# A nanobody against pseudaminic acid cytidylyltransferase

Our starting design is a nanobody modelled against loops and a helix of bacterial pseudaminic acid cytidylyltransferase.

Target: MSCACLIPARGGSKRLPRKNVADFLGRPIIAYTIDAARASGLFSRIAVSTEDHEIARIARDFKAEWHERPAALAADNARLIDVCLGFLDDEERAGRRYDTLGCLLPTAPMRGADDVRAVHDLLESGACEFAMAVTTYDLPPLQALRRIPDGCLEPMWPELANLRSQDAPALYVDNGSTYFAATDALRRQQTFYGPRLRGHLMPRSRSVDIDEPFDLELARALAQRARS

Starting binder: QVQLVESGGGLVQAGGSLRLSCAASGSLYGIATMGWYRQAPGKQRELVAAIMGRTTAGYGDFVKGRFTISRGNAKNTVYLQMNSLSVEDTAVYYCAALQRPSGRSKRTYWGQGTQVTVSS

The two are predicted to dock like this:
Amino acid sequence: MSCACLIPARGGSKRLPRKNVADFLGRPIIAYTIDAARASGLFSRIAVSTEDHEIARIARDFKAEWHERPAALAADNARLIDVCLGFLDDEERAGRRYDTLGCLLPTAPMRGADDVRAVHDLLESGACEFAMAVTTYDLPPLQALRRIPDGCLEPMWPELANLRSQDAPALYVDNGSTYFAATDALRRQQTFYGPRLRGHLMPRSRSVDIDEPFDLELARALAQRARS
Amino acid sequence: QVQLVESGGGLVQAGGSLRLSCAASGSLYGIATMGWYRQAPGKQRELVAAIMGRTTAGYGDFVKGRFTISRGNAKNTVYLQMNSLSVEDTAVYYCAALQRPSGRSKRTYWGQGTQVTVSS
């Protein structure tokens, strides 16, 4: 079964300049995602999708290939799914087809090869064509209140207002790191949130998605706690 | 919409201890992490400790086992026990909360800060 890895890594970022190549424990952050993809043994092709030539050079240094991203898909408002589908189209024009696509975000350095493999292994032809890494909430919002127009509050979900914490349903969230789909299903559904979606649960401590400087400091501290 | 209130700062002699408290209020859904940062005059704000859930904690390198972060019985409160304090620990200590309402949407909230002063 042919599987490609796409690592979308545009050059721009408002909250953390150059976040995809920011230093993390002595290496550019994207290197951890490239290493996880390579060590998983799943992919016939690992491509970093970027318009940025420095990111492309770093990707090659860590043995990933460059997918040159069209300028239209490098804008702040470009959707991840459009980048993924554009990559698959470019690959087909070059004569390469894949049964599945793994999309691995570069800002999740604590997602490892075992996690990549676990998400992939949730795919099951005829049953599950979409899988992703998920985590839990620390403070789940099941008993949230909303403000109504008269200024009073009401439960967001009235049926849960008196729910005891031990009776609460399990609640999961996309941890922002790892997505797999059958390529035909991804084209049909235009989303990774497809039907019969399965999730690989990762601990919150390995689910830090880096978007601003304090995320980076937190990830460093969590990675180093096992050494002290 | 998240408010954080610190308490417990003050003046302490070197070698002494302090316990900082932080209470969060407001719209608390999606809080992933709470923690403490500090800023000394002329320096950048740096991580002291952060905790996810009740037991998973990370610390800045300078802590060297002297500080312990914990969560209160209500998950909206965190504590920082600071032992073996030195003059280098003098700073404003800020409570922070990272809110993640979705997998890729995050926001950091900060308290007003509490002064810790360590005298020799």

Numbering is sequential along each chain. The binder's CDR1 lies along target L139 and P141, CDR2 meets target D138, R204, S205 and L222, and CDR3 reaches the acidic stretch around target D209, E212 and D215. Its framework rests against target F214 and E217. Every structure here, and every verdict on binding, is computed rather than measured.

## The CDR loops and the target's acidic residues

The starting design is our first baseline. Binder A50 grazes target L218, while binder K106 forms a salt bridge with target D215 and a hydrogen bond to the backbone of D209. Would we regret ordering A50Y+K106N?

Result: Probably; predicted binding gets worse. No reliable pose emerges. Asparagine gives up the charge and tyrosine may crowd the helix, but this mutant cannot separate the two.

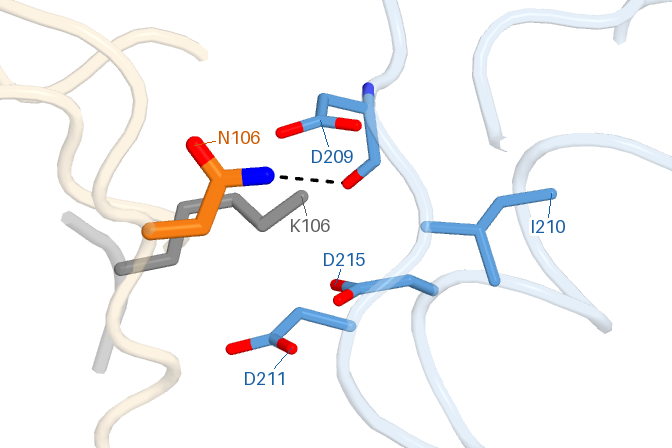
K106N near target D209, I210, D211 and D215, with the old side chain gray, the new one orange and target residues blue. Dashes in these pictures mark polar contacts in a single prediction; the text counts only contacts that most of the models share.

Binder G53 hydrogen-bonds through its backbone to target D138. Following G53A, how does the mutant compare with the baseline?

Result: It is predicted to bind worse, and its placement is uncertain. The turn may need glycine's small size or unusual backbone freedom.

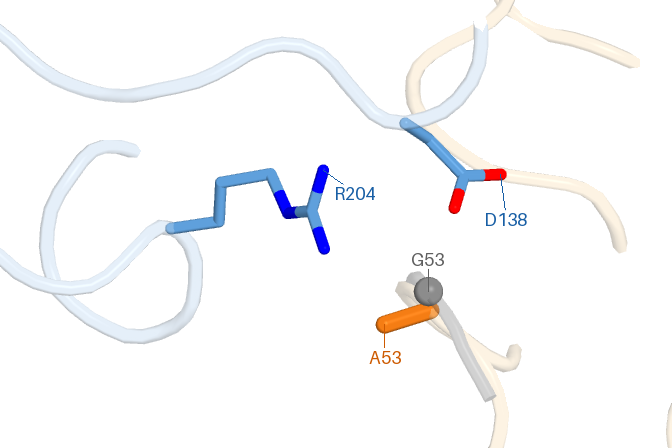
G53A beside target D138 and R204.

Binder A32 brushes target D138, and binder M52 lies against target R204, S205 and L222. Can A32R+M52Q out-bind the baseline?

Result: No, it falls short in the prediction. Without a dependable pose, we can only suggest that arginine is too bulky or that polar glutamine packs less well than methionine.

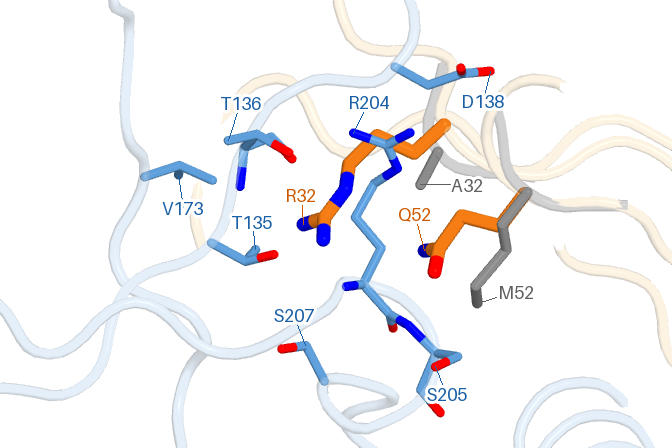
A32R+M52Q laid onto the baseline pose, among target residues including D138, R204 and S205.

Binder T108 hydrogen-bonds to target E212. Does T108A make a better or a worse binder?

Result: A worse one, as computed. The geometry is unresolved, but alanine has no hydroxyl to offer the carboxylate, which is the likely cost.

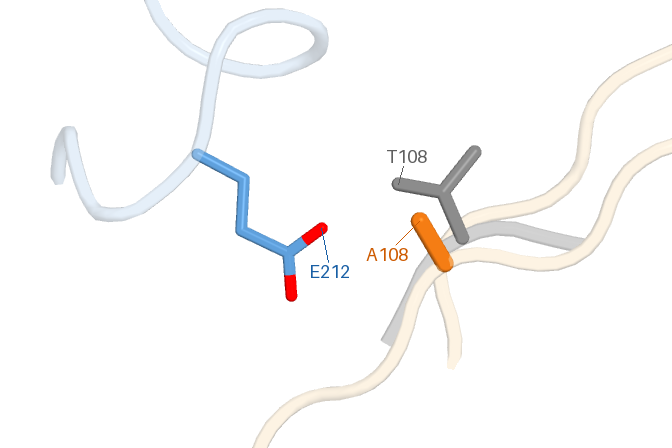
T108A next to target E212.

Binder A32 has only light contact with target D138, as does binder T56 with target S205, L222 and R225. Does A32K+T56H reduce the binder's hold?

Result: Yes, the predicted hold is reduced, with no clear pose. Both mutants with a long cation at position 32 fare worse, which may reflect crowding, though each carries another substitution.

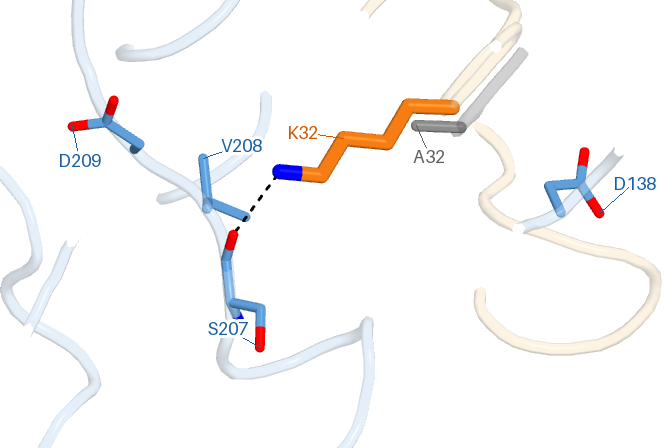
A32K with target D138, S207, V208 and D209.

Binder Y29 rests on target P141, and binder K106 engages target D209 and D215. Is Y29S+K106D tolerated without loss of affinity?

Result: No, predicted affinity is lost. The mutant cannot be placed reliably. Aspartate could repel the acidic stretch, and serine gives up aromatic packing; either might matter.

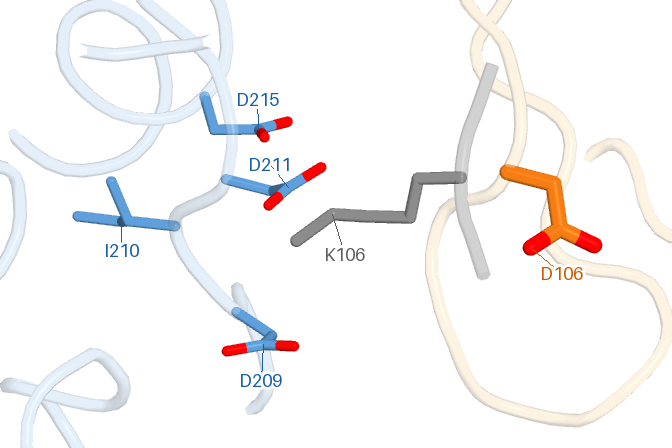
K106D laid onto the baseline pose, near target D209, D211 and D215.

Take binder G53, bonded to target D138, together with binder K106, paired with target D215. Is G53A+K106W an order we would regret?

Result: Probably, since computed binding weakens. No convincing arrangement appears. G53A is unfavorable alone, so we cannot tell what trading lysine's charge for a bulky ring adds.

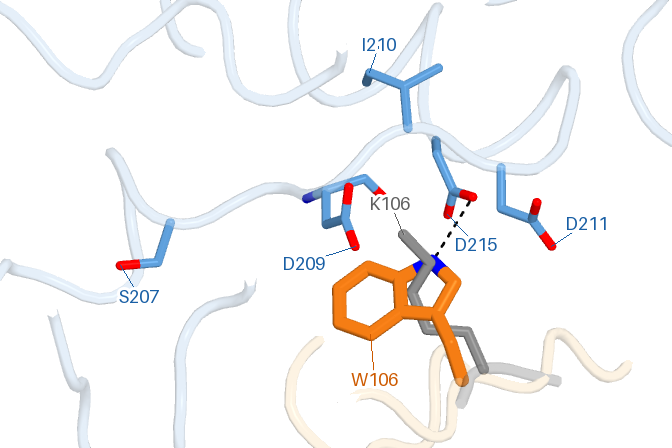
K106W among target S207, D209, D211 and D215.

## CDR1 at the edge of the interface

Binder L28 makes only glancing contact with target L139. After L28T, how does binding compare with the baseline?

Result: It is predicted to be far better, and this mutant becomes the baseline. T28 has no steady target contact, but the pose shifts. Binder T33 and A50 now pack against target F214, and binder M52 against target L218. Meanwhile binder Y29 leaves target P141, and binder G30 and I31 lose their backbone hydrogen bonds to target L139. The effect seems indirect: a smaller, more polar residue may reshape CDR1, letting the binder settle on the hydrophobic face of the helix.

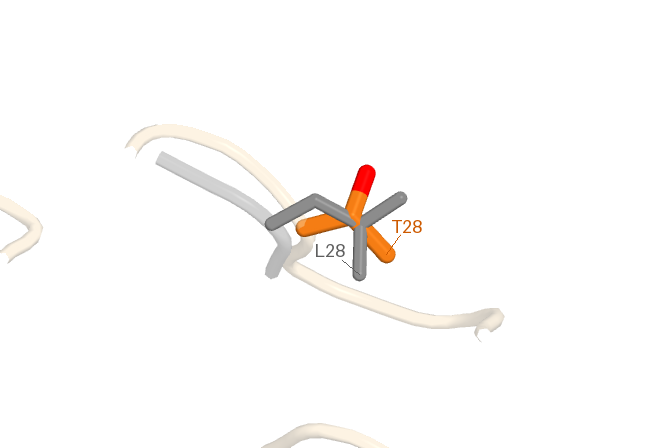
L28T, with the old binder laid onto the new pose and no target residue close enough to draw.

## CDR2 and CDR3 around the helix

In this pose, binder P101 has no lasting target contact, while binder T108 bonds to target E212 and lies against F214. Can P101I+T108A out-bind the baseline?

Result: No, it is predicted to fall far short, without a trustworthy pose. T108A is the natural suspect because it hurts the starting design alone, although this pair does not isolate it.

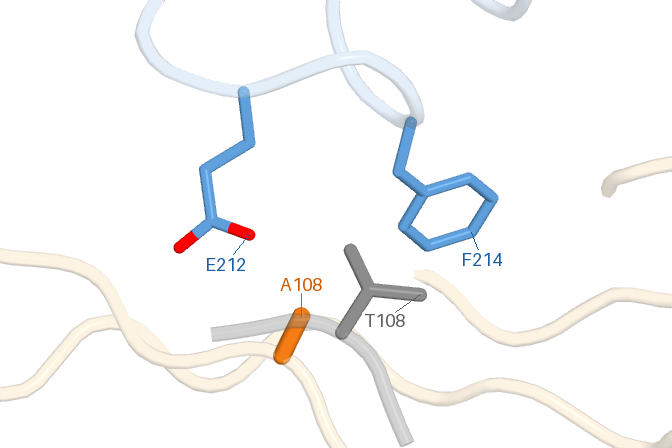
T108A with target E212 and F214.

Binder G53 now only skims target D138. Binder K106 keeps its bonds to target D209 and D215, packs against D211 and D215, and hydrogen-bonds through its backbone to target R15. Does G53R+K106N give a better or a worse binder?

Result: A far worse one, by prediction. Its position on the target is unclear. Arginine may strain a turn suited to glycine, and asparagine cannot form the salt bridge; their separate shares are unknown.

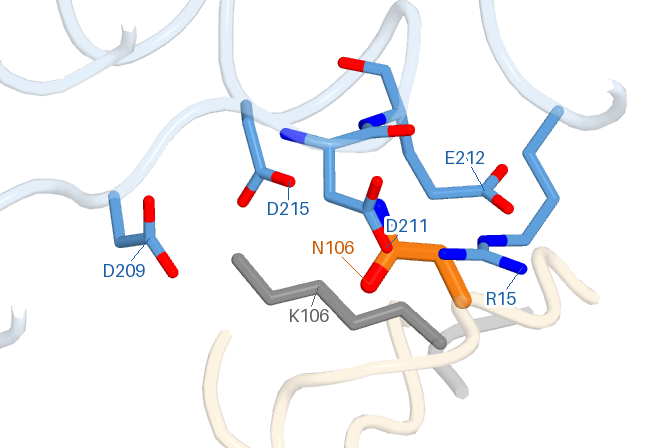
K106N laid onto the baseline pose, near target R15, D209, D211 and D215.

The backbone of binder A57 hydrogen-bonds to target R225. Does A57T loosen the hold?

Result: Yes, the modelled hold is greatly reduced, and no pose is well supported. Threonine has the same backbone groups, so the contact alone does not explain this. Perhaps its branched side chain disturbs the local conformation.

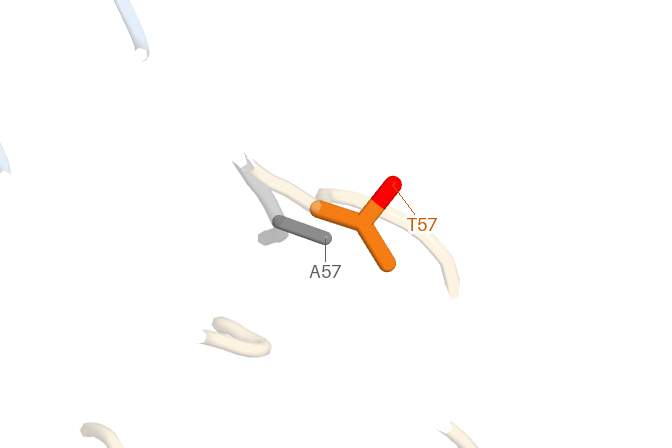
A57T, with no target residue near enough to show.

Neither binder P101 nor S102 touches the target consistently. Is P101I+S102K tolerated without loss of affinity?

Result: Yes, and predicted affinity even improves, so both join L28T in the baseline. Neither new residue makes a steady contact that would explain the gain. Replacing proline may relax CDR3, or lysine may suit the acidic surroundings, but neither can take the credit alone. That P101I is acceptable here adds to our suspicion of T108A in the earlier pair.

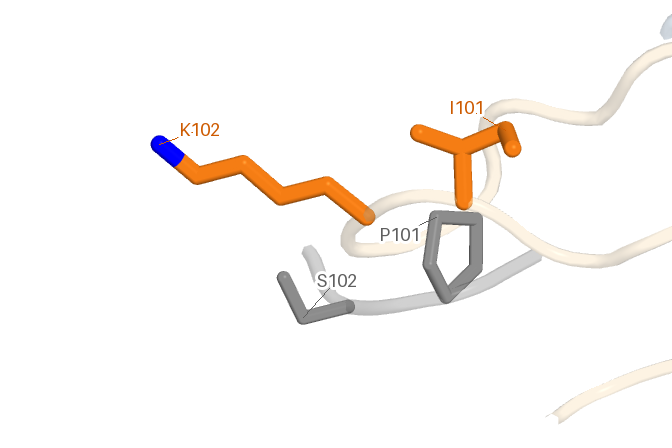
P101I+S102K, with no target residue within drawing range.

## CDR3 between target F214 and the acidic stretch

Binder A97 just reaches target F214. Would we regret ordering A97D?

Result: Probably; predicted binding gets much worse. D97 finds no steady partner and the pose shifts. Binder A32 gains packing with target L139, binder T33 bonds to target D138, and the backbone of binder L47 bonds to target E217. However, binder T33 and A50 lose their packing against target F214, as does binder M52 against target L218. These are the contacts that came with L28T. A charge in this probably sheltered spot may unsettle the hydrophobic fit.

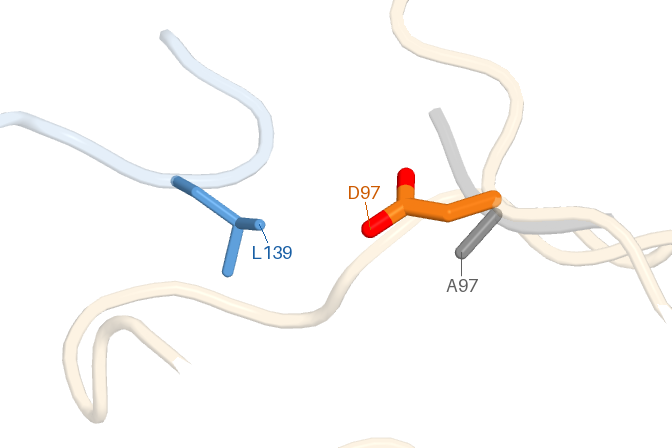
A97D with target L139, the old binder laid onto the new pose.

Binder K106 still pairs with target D215 and bonds to the backbone of D209, while its own backbone bonds to target R15 and D211. Following K106E, how does the mutant compare with the baseline?

Result: It is expected to bind far worse, and no credible pose is found. Here position 106 changes alone. Glutamate probably replaces attraction with repulsion, and a need for positive charge would also fit the asparagine, aspartate and tryptophan mutants.

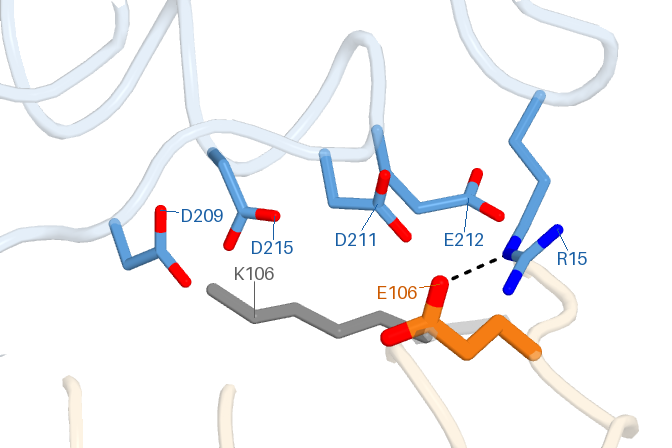
K106E among target R15, D209, D211, E212 and D215.

Return to binder A97 and its faint contact with target F214. Can A97I out-bind the baseline?

Result: No, the prediction is roughly a tie, and the baseline keeps alanine. I97 still only grazes F214, and binder R107 comes near the like-charged target R15. The trouble with aspartate therefore seems to be its charge or polarity more than its size.

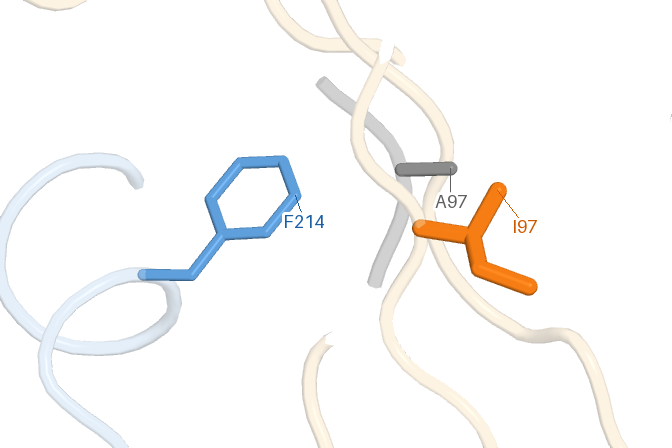
A97I beside target F214.

## The whole interface

The best design in the series is L28T+P101I+S102K. It is predicted to bind far better than the start, with moderate confidence in its modelled interface.

Final binder: QVQLVESGGGLVQAGGSLRLSCAASGSTYGIATMGWYRQAPGKQRELVAAIMGRTTAGYGDFVKGRFTISRGNAKNTVYLQMNSLSVEDTAVYYCAALQRIKGRSKRTYWGQGTQVTVSS

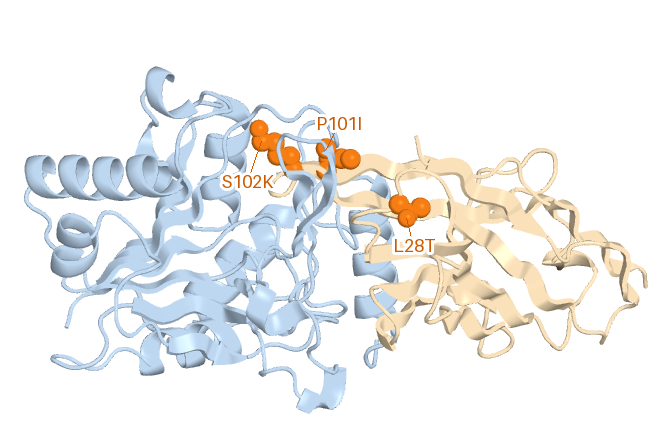
The final complex, with the target pale blue, the binder pale orange and side chains that differ from the start as orange spheres.

So what does this target want? The predictions favor a snug, largely nonpolar surface around target F214, supplied by binder T33, Y37, A50, A96, L98 and T108, with binder M52 against target R204, V208 and L218. Beside it, they favor cations and hydrogen-bond donors facing the target's acids: K106 for target D215, T108's hydroxyl for target E212, and R104 for target D174 and D209. Single substitutions support K106 and T108, while the other assignments rest mainly on modelled contacts.

They also favor small residues at binder G53 and A57, threonine over leucine at 28, an uncharged side chain at 97, and the I101 and K102 pair. They argue against acids at 97 or 106, added bulk at 53 or 57, and losing the hydroxyl at 108.